# An antibody against a CobW C-terminal domain

The surface this antibody covers combines a helical stretch with neighbouring strands and loops, and it mixes hydrophobic side chains with charged and polar ones. It belongs to a CobW C-terminal domain-containing protein from Pseudomonas.

Target sequence: MSKAPSVDRISSLVLRTEQALDLDRLSEFMNELLEDHGKQLLRYKGVLSVIDEPRRMVFQGVLKLYGFDWDSEWAEGEVRESVMVFIADDLPEEKIRQGFERMLAG

Starting antibody Fv: VH: QVQLVQSGAEVKKPGSSVKVSCKASGYTNAVYLIHWVRQAPGQGLEWMGIIDTYYGETYYNQRFKGRVTITADESTSTAYMELSSLRSEDTAVYYCARQAIFNFYFDYWGQGTLVTVSS VL: DIVMTQTPLSLSVTPGQPASISCRSSQSLAFSKSYTLLHWYLQKPGQSPQLLIYKVSNRASGVPDRFSGSGSGTDFTLKISRVEAEDVGVYYCMQSLQMPPTFGQGTKLEIK

Co-folded model of the target and the binder:
């Protein structure tokens, strides 16, 4: 059977939290996702709030020595929300959300 | 478990080219980076370049720019490093090494491929 | 490129005695306040390099606790509390903060 995605099987998964992220646990979560489903991803990107860091962290599925990069600082008083978007062929969304919740609970 | 298996040793003449392969064993759905690192006899480690195995994007150490070409074949899970215009100082063991995208270090290394350049 | 400088380049140690290897970078390796991208590899005789310590102080799987790493900014140290015969080989520090990743010159550890 062909492995090419069709429009009916393309889905997006959006993960959000206002909890500041631990970078080790985030890296583990992201690497597990890419180990299990990396070839199914059409696009992934995110803007993230990291513990003890005034800058936004970003990722956008491009070649880097490591997958994260730094962006502008959060403004004073700004609500710091992390948002990650995954567009993919046939992701197990509930399993991934459970993994995300485990990463947050630490 | 992922293993990186490299092609066998080669003996080359100055001015020729060599192409070393690095096959990831097993079937995977993974996306990762493959680095190439060489080691001349009795010397340290020298980084040569990197490829993203899904997107095919590459970056080369400037010391080798113009002589090194790194490619990947997703269908066979194999990366390749080609070094052209060989010189005797290119005699070395050539390693491939894997990095998960969101790690910051190499987690697996191939066994190494000895390339000997002699006239 | 970030230059990595190891000292000493060669070390001969009586079994059971401690060993210490220094690595200095030409600029800070801090990725964030909590993360510094300095790693150590061991290459045993006739083998490929293998990961020993990542992010300054984290031991890789299967690495004995007699190995420890420390440091910050530009100065880093690998320590072996009691050297054993199996520890013979060449130790390399590596930075992965900037492309290209770069290695120290290596420190050869031998048993007296």
């Amino acid at each position: 059977m062909s492995k090419a995605p069709s429009v009916d099987r393309i889905s997006s998964l959006v993960l959000r939290t206002e909890q500041a992220l631990d970078l080790d646990r985030l890296s583990e979560f992201m690497n597990e996702l890419l180990e299990d489903h990396g070839k199914q991803l059409l696009r992934y990107k995110g803007v993230l709030s990291v513990i003890d860091e005034p800058r936004r962290m970003v990722f956008q599925g491009v070649l880097k020595l490591y997958g994260f990069d730094w962006d502008s600082e959060w403004a004073e008083g700004e609500v710091r929300e992390s948002v990650m978007v995954f567009i993919a062929d046939d992701l197990p969304e509930e399993k991934i959300r459970q993994g995300f919740e485990r990463m947050l609970a630490g | 478990q992922v293993q990186l298996v490299q092609s066998g040793a080669e003996v080359k003449k100055p001015g020729s080219s060599v192409k070393v392969s690095c096959k990831a064993s097993g079937y995977t759905n993974a996306v990762y980076l493959i680095h190439w690192v060489r080691q001349a006899p009795g010397q340290g480690l020298e980084w040569m370049g990197i490829i993203d195995t899904y997107y095919g994007e590459t970056y080369y150490n400037q010391r080798f720019k113009g002589r090194v070409t790194i490619t990947a074949d997703e269908s066979t899970s194999t990366a390749y490093m080609e070094l052209s215009s060989l010189r005797s100082e290119d005699t070395a063991v050539y390693y491939c090494a894997r990095q998960a995208i969101f790690n910051f270090y190499f987690d697996y290394w191939g066994q190494g491929t000895l390339v000997t350049v002699s006239s | 490129d970030i230059v990595m400088t190891q000292t000493p380049l060669s070390l001969s140690v009586t079994p059971g005695q401690p060993a210490s290897i220094s690595c200095r970078s030409s600029q800070s390796l801090a990725f964030s306040k909590s993360y510094t991208l300095l790693h150590w590899y061991l290459q045993k005789p006739g083998q490929s390099p293998q990961l020993l310590i990542y992010k300054v102080s984290n031991r890789a799987s299967g690495v004995p606790d007699r190995f420890s790493g420390s440091g910050s900014g530009t100065d880093f140290t690998l320590k072996i509390s009691r050297v054993e015969a199996e520890d013979v080989g060449v130790y390399y520090c590596m930075q992965s903060l900037q492309m290209p990743p770069t290695f120290g010159q290596g420190t050869k550890l031998e048993i007296k």

All structures and outcomes here come from computation, and none has been measured in an experiment. Antibody residues are marked heavy or light and numbered sequentially along each chain; all other residues are the target's. Each mutant is compared with the template, the best design so far.

## Heavy CDR3

Q: Heavy Phe102 lies among target Met30, Leu34, Tyr44, Phe59 and Phe68, while heavy Phe104 touches Tyr66 and Phe68. What do heavy Phe102Trp and Phe104Pro do?

A: The mutant comes out ahead in the prediction and becomes the template. The tryptophan reaches Leu26 and Met57 but leaves Leu34 and Tyr44, and the proline keeps only Tyr66. Proline may stiffen the loop in a useful shape, though neither mutation is tested alone.

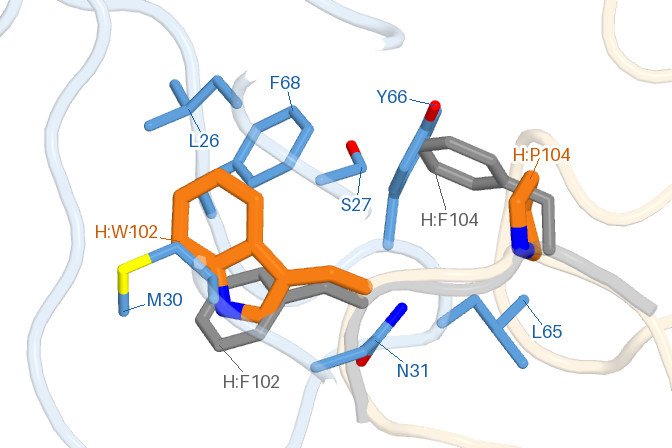
Heavy Phe102Trp and Phe104Pro near target Met30, Tyr66 and Phe68, with old side chains gray, new ones orange and target residues blue. These views use one predicted model apiece and draw its polar contacts as dashes; only those that persist from model to model count as bonds in the text.

Q: Heavy Arg98 forms a salt bridge with target Glu35, and heavy Gln99 hydrogen-bonds to the backbone of Leu65. How do heavy Arg98Asn and Gln99Trp fare?

A: Computed binding goes down sharply, so the template stays. Both interactions disappear, as do backbone hydrogen bonds to Leu34 and Gly67. Asparagine lacks arginine's charge and reach, and tryptophan is probably too bulky to stand in for glutamine.

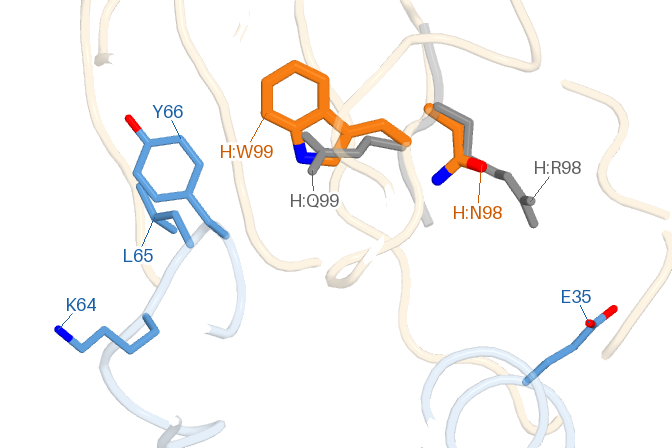
Heavy Arg98Asn and Gln99Trp with target Glu35, Lys64, Leu65 and Tyr66.

## Heavy CDR1 and its neighbours

Q: Heavy Ala30 rests against target Glu35, their backbones hydrogen-bonded, and heavy Ala100 grazes Asn31. What follows from heavy Ala30Ser and Ala100Pro?

A: The prediction is about level, and neither is kept. The contacts are unchanged, suggesting that both positions have room for these compact replacements.

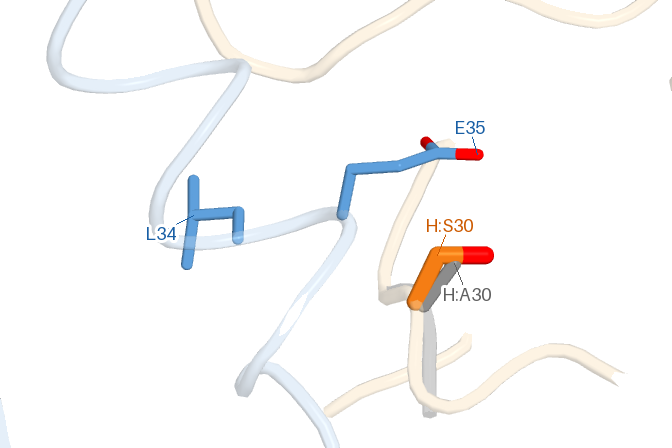
Heavy Ala30Ser beside target Leu34 and Glu35.

Q: Heavy Leu33 sits against target Leu63, which heavy Asp52 only brushes. What about heavy Leu33Ile with Asp52Gly?

A: Computed binding holds steady, and the template stands. Isoleucine preserves the hydrophobic contact and glycine remains marginal, so the aspartate probably contributes little here.

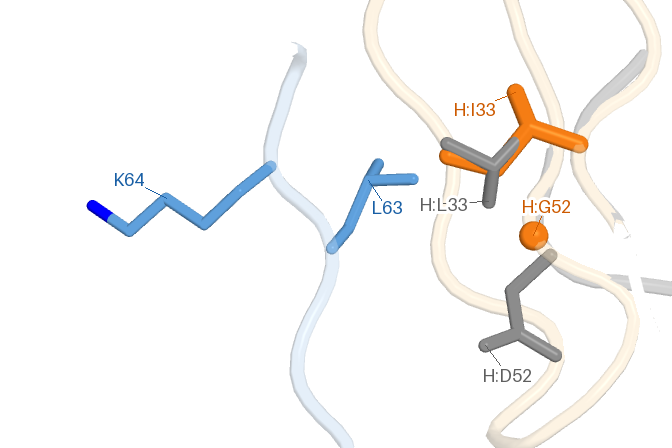
Heavy Leu33Ile and Asp52Gly near target Leu63 and Lys64.

Q: Heavy Asn29 hydrogen-bonds to the target backbone at Asp36, Gly38 and Lys39, and heavy Ile50 leans on Leu63. What happens with heavy Asn29Tyr and Ile50Tyr?

A: This is a far poorer predicted binder and is dropped. Neither tyrosine makes a firm contact, and heavy Thr28 and Ala30 lose their backbone bonds to the target. The large rings may not fit, but either could be responsible.

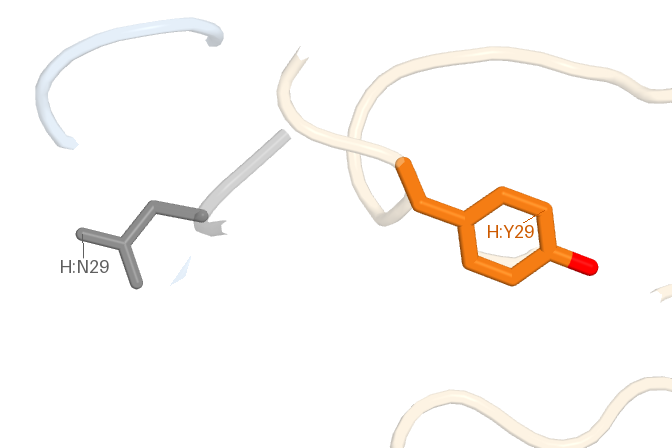
Heavy Asn29Tyr, with the old binder laid onto the new pose and no target residue close enough to draw.

Q: Heavy Ala30 holds target Glu35, and heavy Tyr55 covers Gly61. Where do heavy Ala30Ile and Tyr55Leu lead?

A: The mutant falls far behind in the prediction and is set aside. The isoleucine leaves Glu35 and just reaches Lys39, the leucine moves to Val62, and heavy CDR1 also loses hydrogen bonds to Leu34 and Asp36. Isoleucine's branching next to the backbone may distort that loop, although the leucine could share the blame.

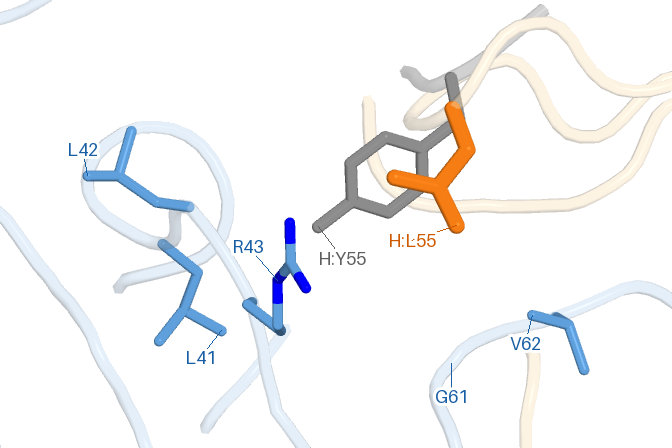
Heavy Tyr55Leu with target Leu41, Arg43, Gly61 and Val62.

Q: Heavy Val31 touches target Gly38 and Lys39 and shares a backbone bond with Leu34, while heavy Pro104 meets Tyr66. What do heavy Val31Thr and Pro104Phe bring?

A: The pair is computed to be unfavorable and is not kept. Threonine retains valine's contacts and phenylalanine regains Phe68, so the contacts do not explain the result. A preference for proline would fit both this mutant and the first, but the threonine's polarity may also cost something.

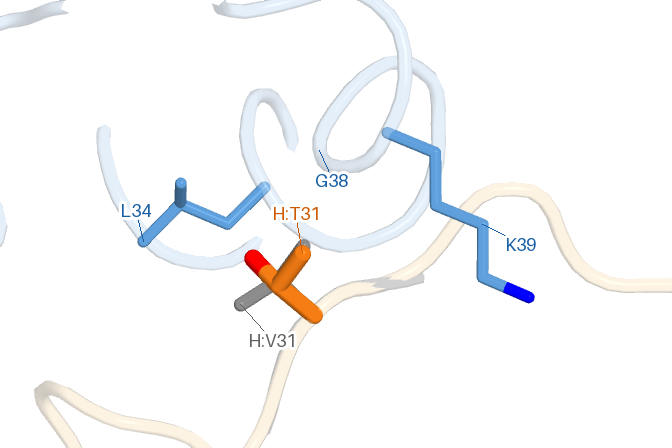
Heavy Val31Thr beside target Leu34, Gly38 and Lys39.

## Heavy and light loops around target Leu41 and Leu65

Q: Heavy Gln99 lies against target Leu65 and bonds to its backbone, and light Gln98 skims the same residue. What is the effect of heavy Gln99Trp with light Gln98Ile?

A: Computed binding drops steeply, leaving the template in place. The hydrogen bond is gone, the isoleucine finds no lasting partner, and packing on Asp24, Leu63 and Leu65 loosens. Both mutants carrying heavy Gln99Trp fare badly, which implicates it without isolating it.

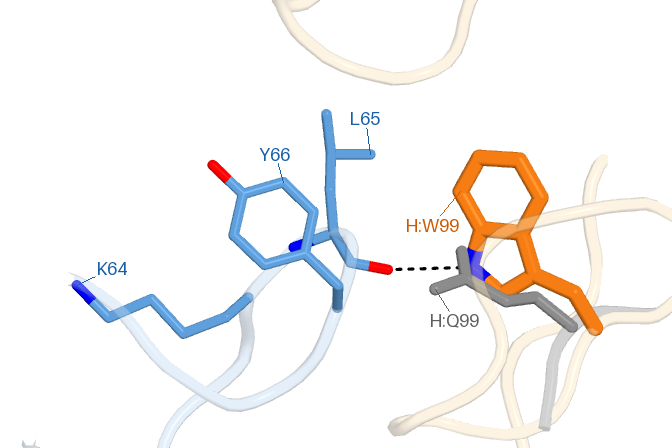
Heavy Gln99Trp near target Lys64, Leu65 and Tyr66.

Q: Heavy Tyr54 contacts target Lys39 and bonds to its backbone, whereas light Ser34 has no stable contact. How about heavy Tyr54Asn and light Ser34Asn?

A: The prediction hardly moves, and the template remains. The heavy-chain asparagine brushes Gly38 and Leu41, and the light-chain one brushes target Asp52. The tyrosine's hold on Lys39 seems dispensable.

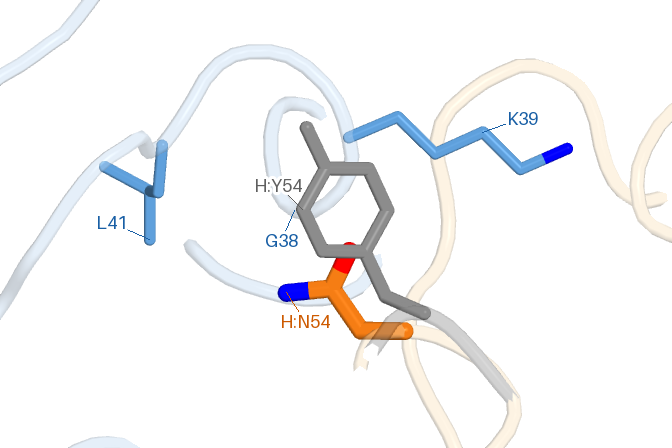
Heavy Tyr54Asn with target Gly38, Lys39 and Leu41.

Q: Heavy Tyr55 lies over target Gly61, and heavy Trp102 sits among Leu26, Met30, Met57, Phe59 and Phe68. What comes of heavy Tyr55Asn and Trp102Phe?

A: This is a better predicted binder, and both mutations enter the template. Phenylalanine recovers Leu34, Tyr44 and Gly67, while asparagine only grazes Gly61. Opposite swaps at heavy position 102 have now each accompanied a gain, so the pocket may accept either ring, with the partner mutations making the difference.

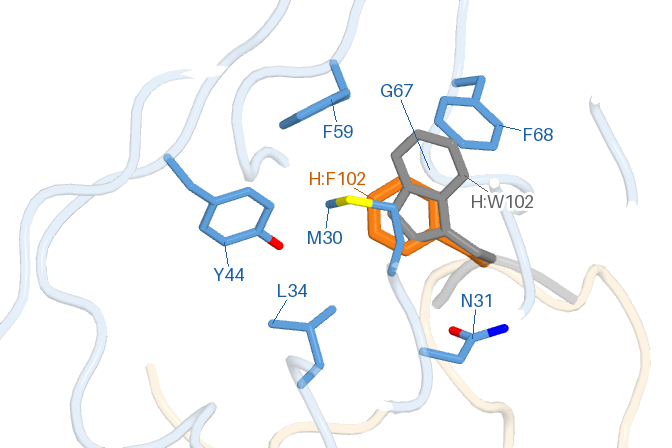
Heavy Trp102Phe among target Met30, Leu34, Tyr44, Phe59 and Phe68.

Q: Heavy Tyr54 still engages target Lys39, and light Pro101 presses on Leu65. What do heavy Tyr54Thr and light Pro101His change?

A: The mutant comes out behind in the prediction and is discarded. Threonine makes no lasting contact, histidine scarcely meets Leu65, and heavy Ala30 loses its bond to Glu35. Since removing this tyrosine is tolerated in an earlier mutant, the larger, more polar histidine beside a leucine is the likelier cause.

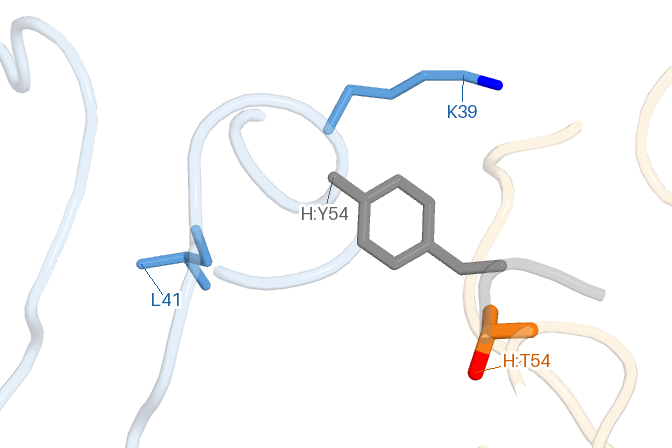
Heavy Tyr54Thr near target Lys39 and Leu41.

## The target helix and the Leu63 loop

Q: Heavy Ala30 bonds to the backbone of target Glu35, and heavy Asp52 is at the fringe of Leu63. How does a mutant with heavy Ala30Lys and Asp52Leu compare?

A: It is computed to be about neutral and is not adopted. Leucine settles against Val62 and Leu63, but the lysine leaves Glu35 and heavy Asn29 loses its hydrogen bonds. The added hydrophobic packing may offset those losses, or the bonds may matter less than they appear to.

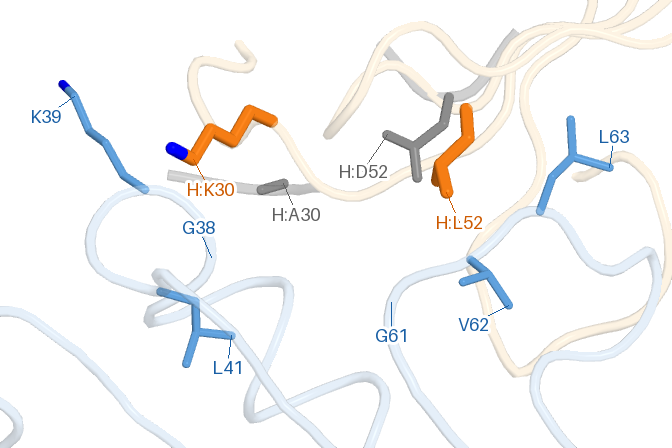
Heavy Ala30Lys and Asp52Leu near target Lys39, Leu41, Val62 and Leu63, with the old binder laid onto the new pose.

Q: Heavy Leu33 contacts target Leu63, while heavy Phe106 has no consistent contact with the target. What results from heavy Leu33Ser and Phe106Ile?

A: Computed binding goes up, and this mutant becomes the template. Serine hardly reaches Leu63, and isoleucine stays off the target. However, heavy Val31 gains Leu34, and heavy Tyr54 shifts from Lys39 to Leu41 and the backbone of Leu42. The benefit is probably indirect, with smaller side chains letting the loops settle differently.

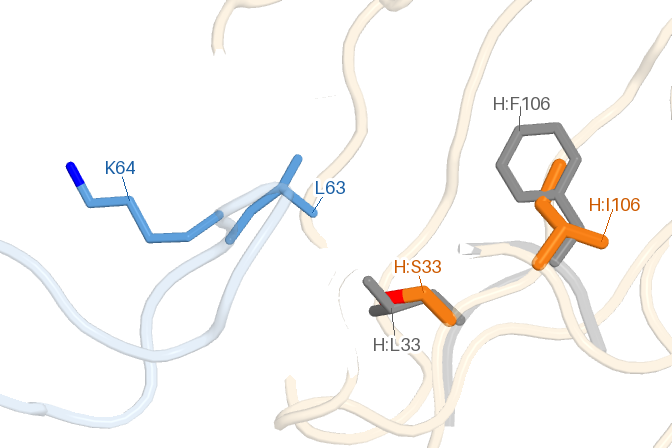
Heavy Leu33Ser and Phe106Ile with target Leu63 and Lys64.

Q: Heavy Tyr27 rests on target Glu35, and the backbone of heavy Thr28 bonds to Lys39. What of heavy Tyr27Val and Thr28Val?

A: Predicted binding is much the same, so the template is retained. Both contacts survive. Valine apparently suffices against Glu35, and a backbone bond need not depend on the side chain.

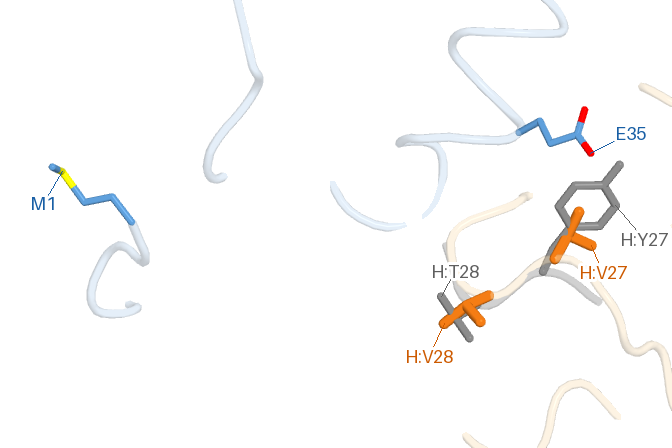
Heavy Tyr27Val and Thr28Val with target Met1 and Glu35.

Q: Heavy Phe102 fills the pocket around target Met30, Leu34 and Phe59, and light Met99 spans Leu63 and Leu65. How do heavy Phe102Trp and light Met99Ala turn out?

A: They are computed to be strongly unfavorable, and neither is carried forward. Tryptophan makes the same contacts as in the first mutant, but alanine only skims Leu65, and heavy Glu57 lets go of Leu63. Losing methionine's long hydrophobic side chain is the likelier explanation, though tryptophan may also suit this template less.

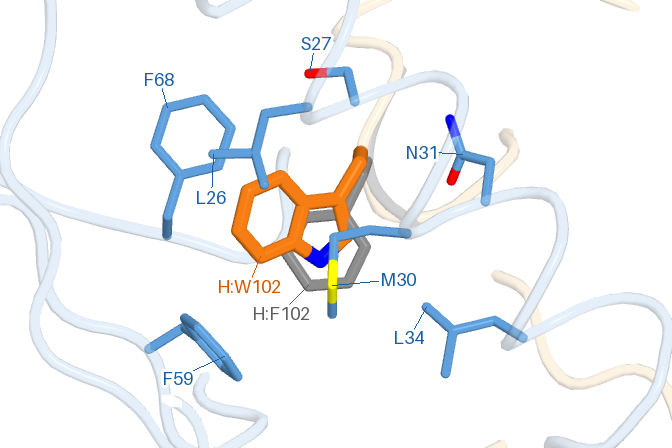
Heavy Phe102Trp among target Leu26, Met30, Phe59 and Phe68.

Q: Heavy Tyr54 now touches target Leu41, Tyr44 and Gly61 and bonds to the backbones of Leu42 and Arg43, while heavy Tyr59 brushes Leu63. What do heavy Tyr54Phe and Tyr59Arg do?

A: The prediction is roughly a tie, and the template stays. Phenylalanine lies against Leu41, Leu42 and Tyr44 without the hydrogen bonds, and arginine rests on Leu63. Either the hydroxyl adds little or the new packing compensates.

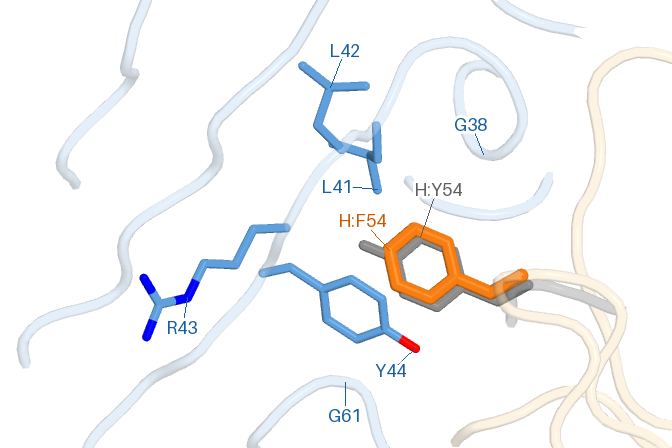
Heavy Tyr54Phe beside target Leu41, Leu42, Arg43 and Tyr44.

## The whole interface

The best design carries heavy Leu33Ser, Tyr55Asn, Phe104Pro and Phe106Ile, with the light chain unchanged. It is a far better predicted binder than the start, and its interface is modelled with confidence.

Final sequence: VH: QVQLVQSGAEVKKPGSSVKVSCKASGYTNAVYSIHWVRQAPGQGLEWMGIIDTYNGETYYNQRFKGRVTITADESTSTAYMELSSLRSEDTAVYYCARQAIFNPYIDYWGQGTLVTVSS VL: DIVMTQTPLSLSVTPGQPASISCRSSQSLAFSKSYTLLHWYLQKPGQSPQLLIYKVSNRASGVPDRFSGSGSGTDFTLKISRVEAEDVGVYYCMQSLQMPPTFGQGTKLEIK

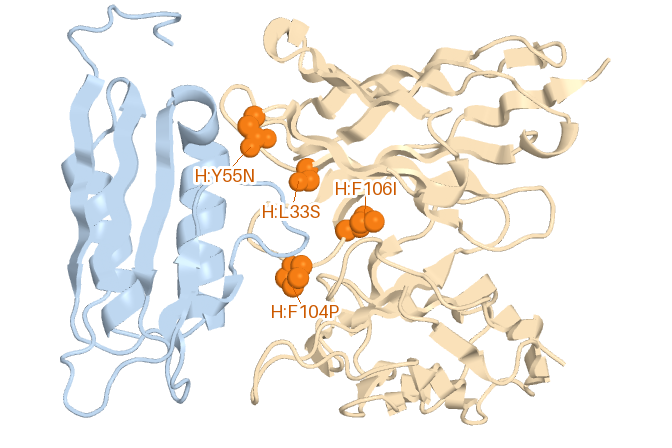
The final complex, with the target pale blue, the binder pale orange and side chains that differ from the start as orange spheres.

The predictions favor an aromatic ring at heavy 102, in the hydrophobic pocket between the target's helix and strands, with proline nearby at heavy 104. Around target Leu63 and Leu65, they favor a hydrogen-bonding glutamine at heavy 99 and nonpolar packing from heavy Ile50, light Met99 and light Pro101. Heavy CDR1 meets the end of the helix largely through its backbone, and alanine or serine at heavy 30 preserves that fit. Smaller residues at heavy 33, 55 and 106 accompany gains, while heavy 27, 28, 52 and 54 tolerate some variety. Light Phe31, Tyr35 and Lys55 cover the edge at target Trp70 and Asp24, but remain untested.

The predictions argue against tryptophan at heavy 99, tyrosines at heavy 29 and 50, isoleucine at heavy 30 with leucine at heavy 55, and changes that uncover target Leu65. Because every mutation comes with a partner, each of these preferences remains an inference.